# Nanobody mutations against a bacterial DUF6922 domain-containing protein

The target is a bacterial DUF6922 domain-containing protein.

Target sequence: MQSNLPKNLNKYFWDTNISNLSLEKNSTYIIERLLELGDLNELEWLNKNYSKEQISKILQSSRRISPKTGNFFSIYYGIPKESLVCMKKHSI

Starting nanobody (both chains are numbered sequentially): EVQLVESGGGLVQAGGSLRLSCAASGSISSNNVMGWYRQAPGKQRVVVASITSSGSTNYSNSVKGRFTISRDNAKNTVYLQMNSLKPEDTAVYYCWLLTSEKRIYWGQGTQVTVSS

All structures and binding effects here come from computation rather than experiment.

## Mutant 1

Val33Tyr + Trp96Val + Ile104Gln is predicted to be neutral, so the starting nanobody remains the reference. In CDR1, Tyr33 gives up valine's contact with target Leu40 but hydrogen-bonds to the backbone of target Ile75 and Tyr76. In CDR3, Val96 only grazes Ile75, which tryptophan packed against, and Gln104 keeps Ile75 while losing target Asn71 and Phe72. The new hydrogen bonds may offset the lost packing.

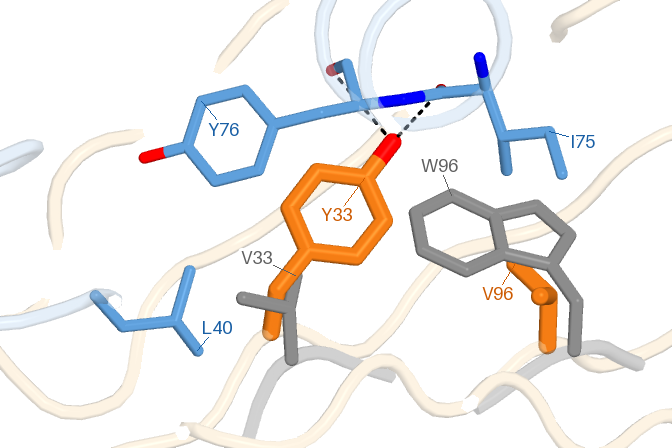
Val33Tyr and Trp96Val beside target Leu40, Ile75 and Tyr76, with old side chains gray, new ones orange and target residues blue. These views use one predicted model apiece and draw its polar contacts as dashes; some don't hold up in repeat predictions, and the text doesn't count them.

## Mutant 2

Thr52Ser + Ser56Phe is computed to be favorable and becomes the reference. Both CDR2 positions previously made only glancing contact. Now Ser52 hydrogen-bonds to target Glu44, and the Phe56 ring lies against target Asn47 and Lys48. Binder Asn58 also gains a hydrogen bond to target Tyr76. Fuller engagement of CDR2 probably explains the gain, though neither mutation can be credited alone.

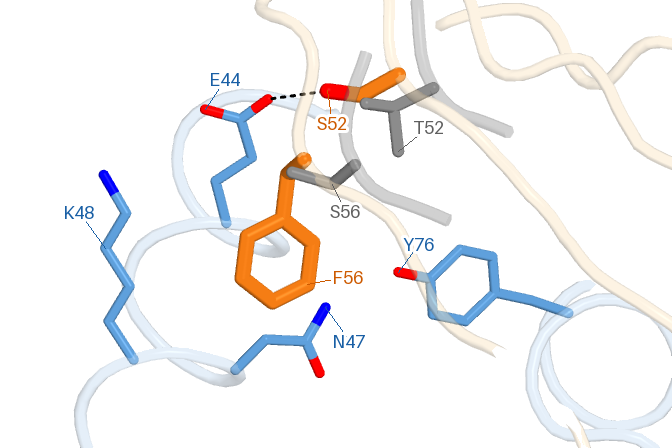
Ser56Phe and Thr52Ser with target Glu44, Asn47, Lys48 and Tyr76.

## Mutant 3

For Ser54Tyr + Asn58Tyr, the prediction is strongly deleterious. Two CDR2 hydrogen bonds disappear, from Ser54 to target Glu44 and from Asn58 to target Tyr76. The tyrosines offer little in return: Tyr54 skims target Asn41 and Glu44, and Tyr58 just reaches target Lys52. The reference is unchanged.

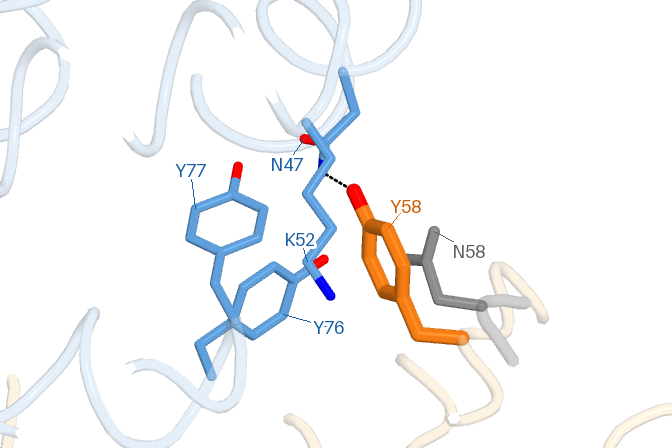
Asn58Tyr with target Asn47, Lys52, Tyr76 and Tyr77.

## Mutant 4

Leu98Ala + Thr99Arg, both in CDR3, is computed to be unfavorable and is dropped. Leu98 rests on target Phe72 and Tyr76, whereas the shorter alanine reaches only Phe72. Arg99, like the threonine before it, hardly meets the target, and binder Asn58 loses its bond to Tyr76. Thinner coverage of these aromatic rings is a plausible cause.

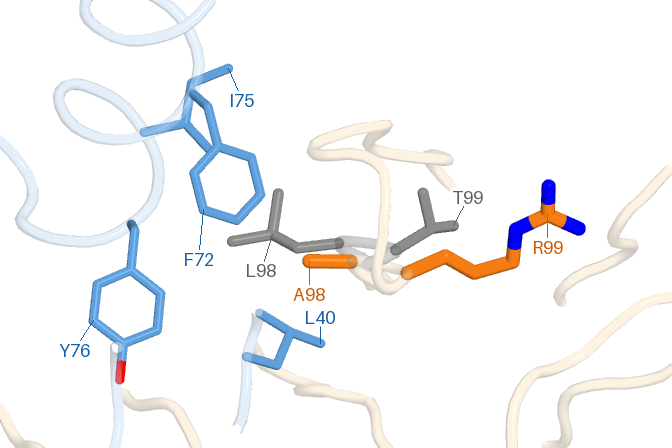
Leu98Ala and Thr99Arg with target Leu40, Phe72, Ile75 and Tyr76.

## Mutant 5

Asn58Ile + Leu98Ile + Arg103Leu is predicted to be deleterious, and the reference stands. Ile58 replaces the hydrogen bond to target Tyr76 with nonpolar contact, Ile98 adds target Leu40 to its aromatic partners, and CDR3 position 103 stays peripheral. Binder Phe56 picks up target Glu44, while binder Val33 loses Tyr76. These mixed changes do not clearly explain the decline.

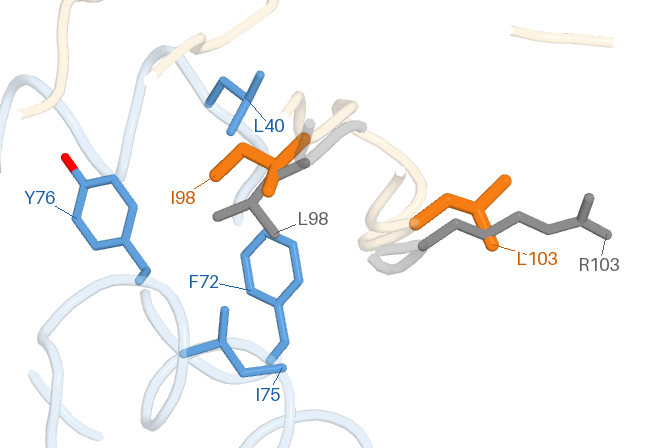
Leu98Ile and Arg103Leu with target Leu40, Phe72, Ile75 and Tyr76.

## Mutant 6

Asn31Ile + Val33Phe + Lys102Thr is computed to be highly unfavorable and is set aside. No reliable complex emerges, so only the old contacts offer clues. In CDR1, Asn31 hydrogen-bonds to target Asn41 and shares target Leu40 with Val33. In CDR3, Lys102 lies along target Phe72 and Phe73 and hydrogen-bonds to Thr69 and the backbone of Leu35 and Glu36. Isoleucine lacks asparagine's amide and threonine lacks lysine's reach, so either loss could matter, as could the bulk of Phe33.

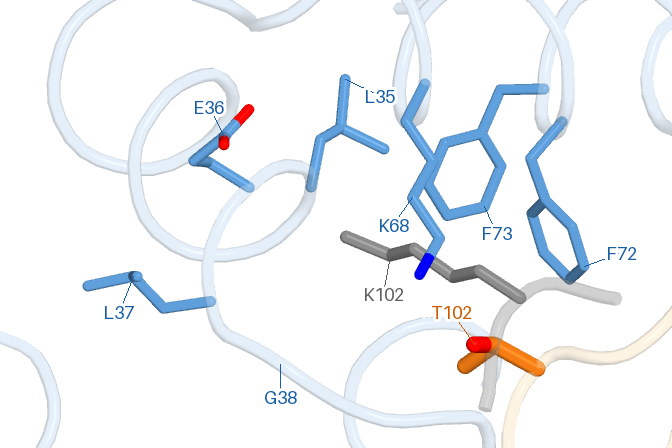
Lys102Thr, laid onto the reference pose, with target Leu35, Glu36, Leu37, Gly38, Lys68, Phe72 and Phe73.

## Mutant 7

With Asn31Phe + Glu101Gln, the predicted effect is severely deleterious, and the reference is kept. The binding mode is too uncertain to describe. Glu101 in CDR3 only brushed target Lys68, although glutamine removes a potentially complementary charge. Phenylalanine cannot reproduce the bond from Asn31 to target Asn41, a loss shared with mutant 6 that may contribute to both results.

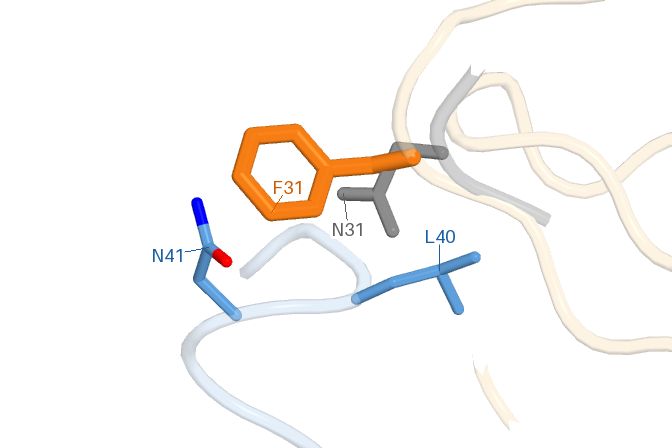
Asn31Phe with target Leu40 and Asn41.

## Mutant 8

Asn58His is predicted to be neutral and is not adopted. The imidazole ring packs against target Tyr76 where asparagine made a hydrogen bond. This single mutation suggests that the bond is replaceable, with ring contact serving about equally well.

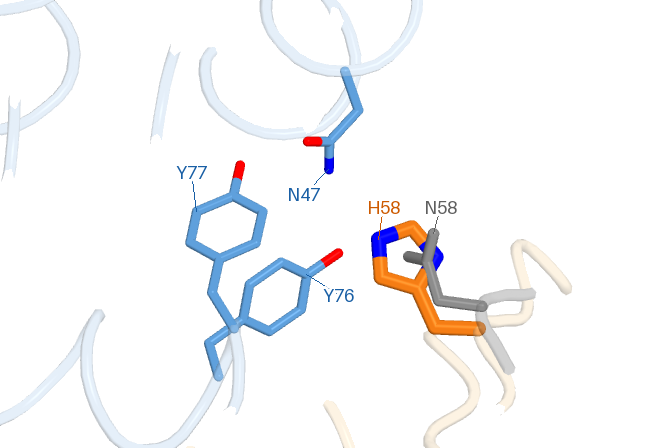
Asn58His with target Asn47, Tyr76 and Tyr77.

## Mutant 9

Asn58Phe is predicted to be beneficial and becomes the reference. In place of a hydrogen bond to target Tyr76, the phenyl ring packs against target Asn47, Tyr76 and Tyr77. The gain belongs to this mutation alone and probably reflects broader coverage, since histidine and isoleucine engaged only Tyr76. Aromaticity seems insufficient by itself, as tyrosine missed this patch in mutant 3.

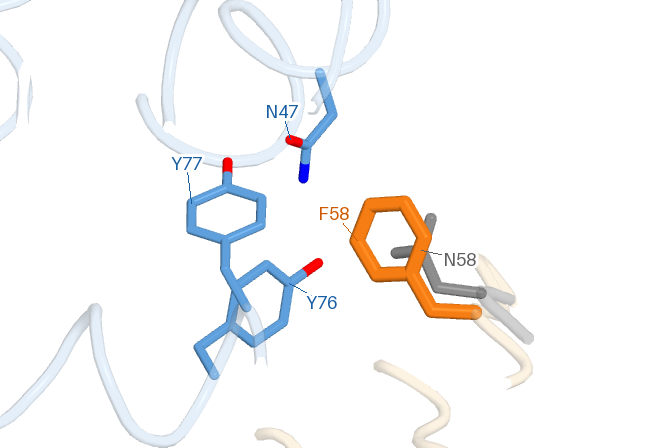
Asn58Phe with target Asn47, Tyr76 and Tyr77.

## Mutant 10

Asn32Trp + Lys102Trp + Ile104Tyr is computed to be very unfavorable and is discarded. The mutant has no dependable placement on the target. Asn32 in CDR1 was marginal, but Ile104 packed against target Phe72 and Ile75, and Lys102 bonded to target Leu35, Glu36 and Thr69. Tryptophan cannot mimic lysine's flexible chain and charged tip, and the added rings may also crowd the interface.

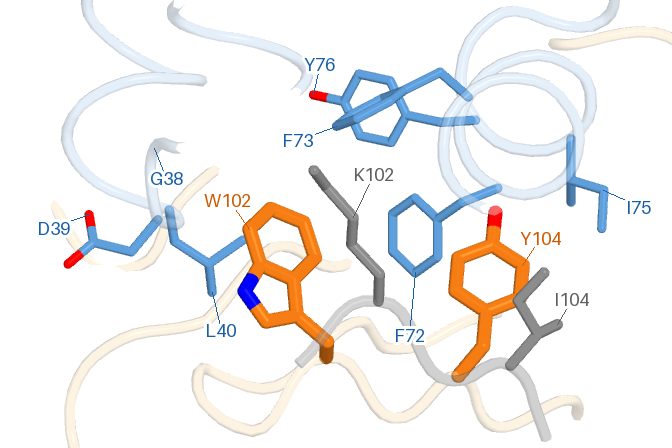
Lys102Trp and Ile104Tyr with target Gly38, Asp39, Leu40, Phe72, Phe73, Ile75 and Tyr76.

## Mutant 11

The prediction for Val33Ile + Ser50Gly + Ser54Asp is strongly deleterious, leaving the reference in place. No trustworthy structure results. Isoleucine is a conservative replacement for the valine on target Leu40 and Tyr76, while glycine may loosen CDR2 at a position that scarcely touched the target. Aspartate puts a negative charge where serine bonded to target Glu44, making repulsion a plausible but unisolated cause.

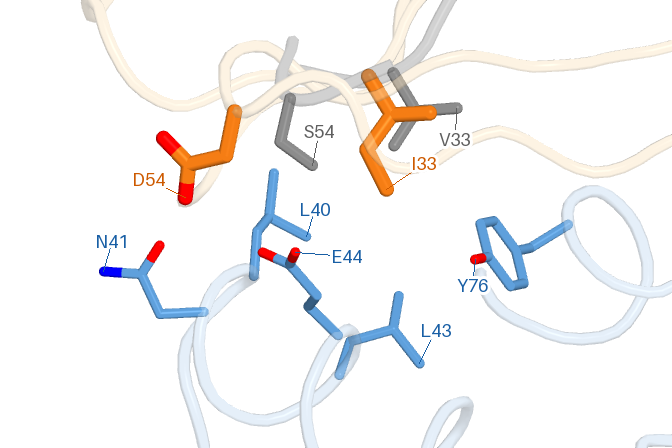
Val33Ile and Ser54Asp with target Leu40, Asn41, Leu43, Glu44 and Tyr76.

## Mutant 12

Asn31Leu + Val33Thr + Ser54Arg is computed to be markedly unfavorable and is not retained. Arg54 forms a salt bridge with target Glu44 and a hydrogen bond to target Asn41, and binder Tyr37, Trp96 and Leu98 gain contacts around target Ser74 and Ile75. However, Leu31 lacks asparagine's bond to Asn41, Thr33 loses target Leu40, and binder Phe58 leaves its entire patch. The salt bridge apparently cannot compensate for these losses.

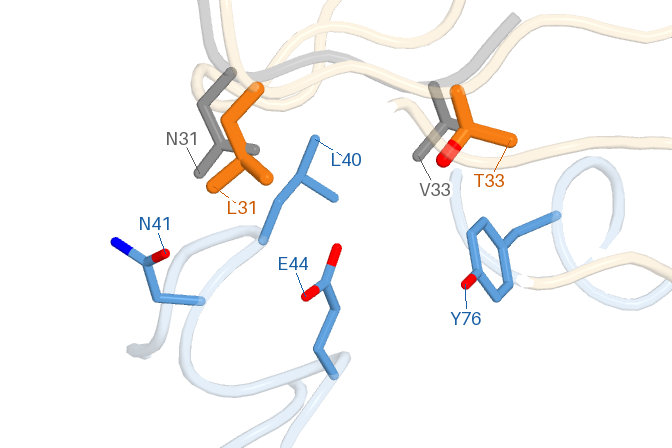
Asn31Leu and Val33Thr with target Leu40, Asn41, Glu44 and Tyr76.

## Mutant 13

Phe56Thr + Phe58Tyr + Lys102Met is predicted to be highly deleterious, and the reference holds. The complex cannot be modelled with confidence. Threonine removes a ring from target Asn47, and tyrosine adds a hydroxyl to the ring on target Tyr76 and Tyr77. Methionine keeps much of lysine's length but lacks the amine that donates hydrogen bonds to the target backbone. Any of these could contribute.

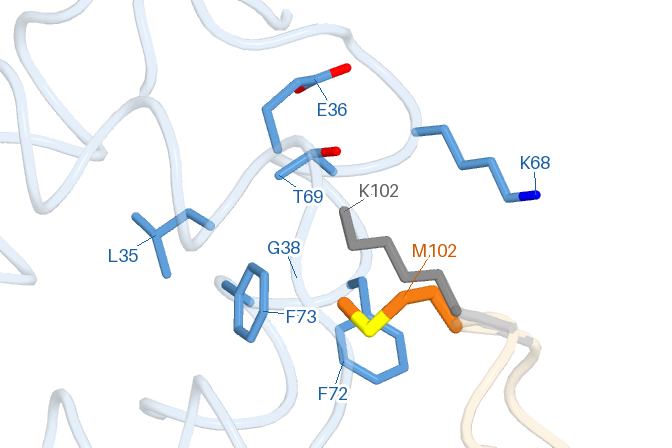
Lys102Met, laid onto the reference pose, with target Leu35, Glu36, Gly38, Lys68, Thr69, Phe72 and Phe73.

## Mutant 14

Thr99Trp is computed to be unfavorable and is left behind. Despite its size, tryptophan only skims target Leu40 and Phe72, as threonine did. The cost appears indirect: binder Val33 loses Leu40, and binder Lys102 gains contact with target Lys68 but loses its bond to target Thr69. Bulk here may disturb neighboring contacts without adding useful packing.

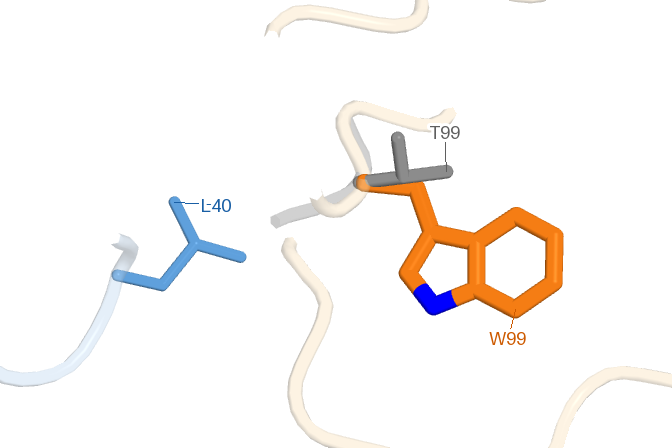
Thr99Trp with target Leu40.

## Mutant 15

For Ser50Thr + Phe58Tyr, the computed effect is strongly unfavorable, so the reference stays. Thr50 turns a faint contact with target Tyr76 into packing and a hydrogen bond to its backbone, and binder Leu98 gains target Ile75. Yet Tyr58 abandons target Asn47, Tyr76 and Tyr77 for Lys52, while binder Lys102 and Ile104 lose target Phe73 and Phe72, respectively. Tyr58 also ended up near Lys52 in mutant 3, suggesting that its hydroxyl fits poorly where phenylalanine sits.

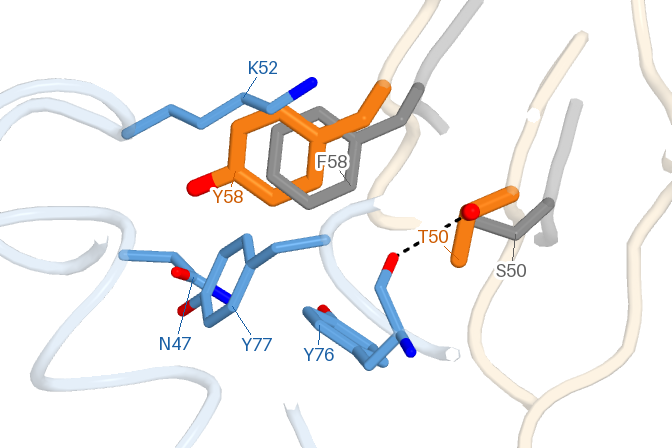
Phe58Tyr and Ser50Thr with target Asn47, Lys52, Tyr76 and Tyr77.

## Mutant 16

Val33Ile + Leu98Met + Ile104Thr is predicted to be beneficial and becomes the reference. Ile33 preserves the contacts with target Leu40 and Tyr76, and Met98 adds target Ile75 to Phe72 and Tyr76. Thr104 largely withdraws from Phe72 and Ile75. Flexible methionine may fit this hydrophobic surface well enough to make position 104 less important, though the credit is shared. Val33Ile is evidently tolerated here, which points toward the CDR2 mutations in mutant 11.

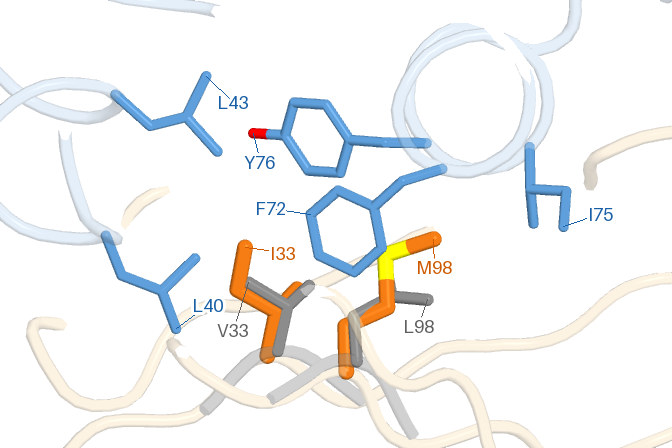
Leu98Met and Val33Ile with target Leu40, Leu43, Phe72, Ile75 and Tyr76.

## Mutant 17

Phe58Leu + Met98Tyr + Thr104Ile is computed to be very unfavorable and is rejected. Leu58 keeps the target's two tyrosines but loses Asn47. Tyr98 retains target Phe72 and exchanges Ile75 and Tyr76 for Leu40, while Ile104 regains Phe72. Binder Lys102 shifts a backbone hydrogen bond from target Leu35 to Gly38 and stops packing against Thr69 and Phe72. The rigid ring at 98 may unsettle CDR3, compounding the reduced coverage at 58.

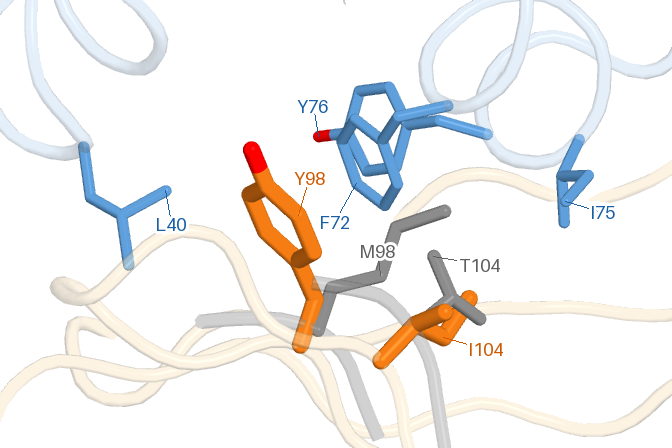
Met98Tyr and Thr104Ile with target Leu40, Phe72, Ile75 and Tyr76.

## Mutant 18

Asn32Phe is predicted to be neutral, and the reference is unchanged. Both side chains make only fleeting contact with target Leu40, so the extra hydrophobic surface seems to go unused.

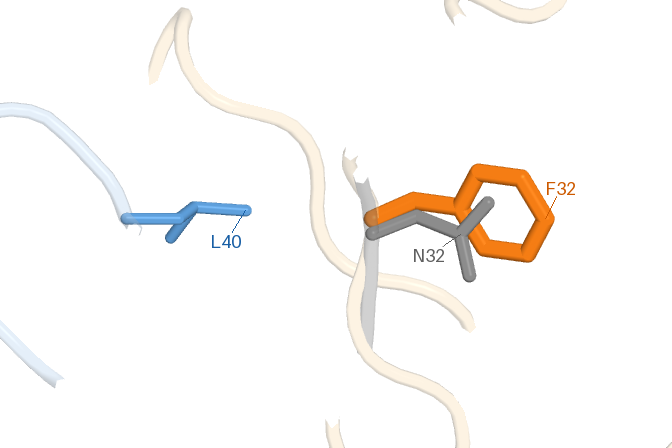
Asn32Phe with target Leu40.

## What the target wants from a binder

Mutant 16 is the best design overall, with a confidently modelled interface and predicted binding far better than that of the starting nanobody. It carries Val33Ile + Thr52Ser + Ser56Phe + Asn58Phe + Leu98Met + Ile104Thr.

Final sequence: EVQLVESGGGLVQAGGSLRLSCAASGSISSNNIMGWYRQAPGKQRVVVASISSSGFTFYSNSVKGRFTISRDNAKNTVYLQMNSLKPEDTAVYYCWLMTSEKRTYWGQGTQVTVSS

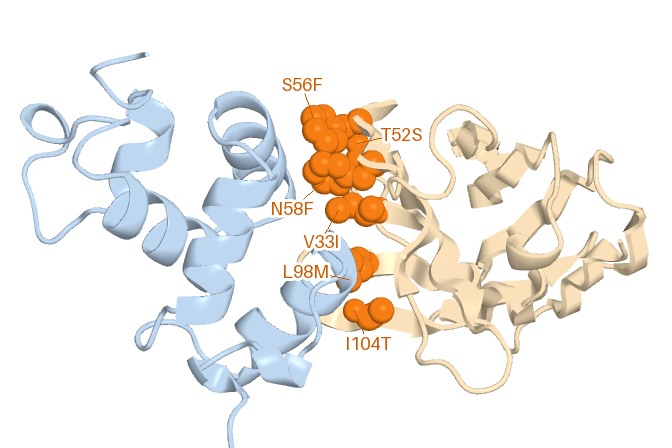
The final complex, with the target pale blue, the binder pale orange and side chains that differ from the start as orange spheres.

The predictions favor nonpolar coverage of the target's helical surface at Leu40, Phe72, Ile75, Tyr76 and Tyr77. Binder Ile33 and Met98 supply medium-sized hydrophobic side chains, while Phe56 and Phe58 meet target Asn47, with Phe58 also spanning both tyrosines. Asn58Phe is the only gain isolated to one mutation. The framework contributes too, with Tyr37 and Trp106 on target Ile75 and Val47 on target Gly78.

The predictions also favor keeping the binder's polar anchors: the Asn31 amide for target Asn41, the small Ser54 hydroxyl for target Glu44, and the long Lys102, which crosses target Phe72 and Phe73 and bonds to the backbone of Leu35 and Glu36. Every mutant replacing one of these is computed to be much worse, although each also carries other mutations.

Tyrosine at binder position 58 and tryptophan at 99 are predicted to be poor choices, as are, less certainly, alanine or tyrosine at 98. Phenylalanine at 32 brings no computed gain, and a new salt bridge or hydrogen bond does not rescue the mutants in which position 58 leaves its aromatic patch.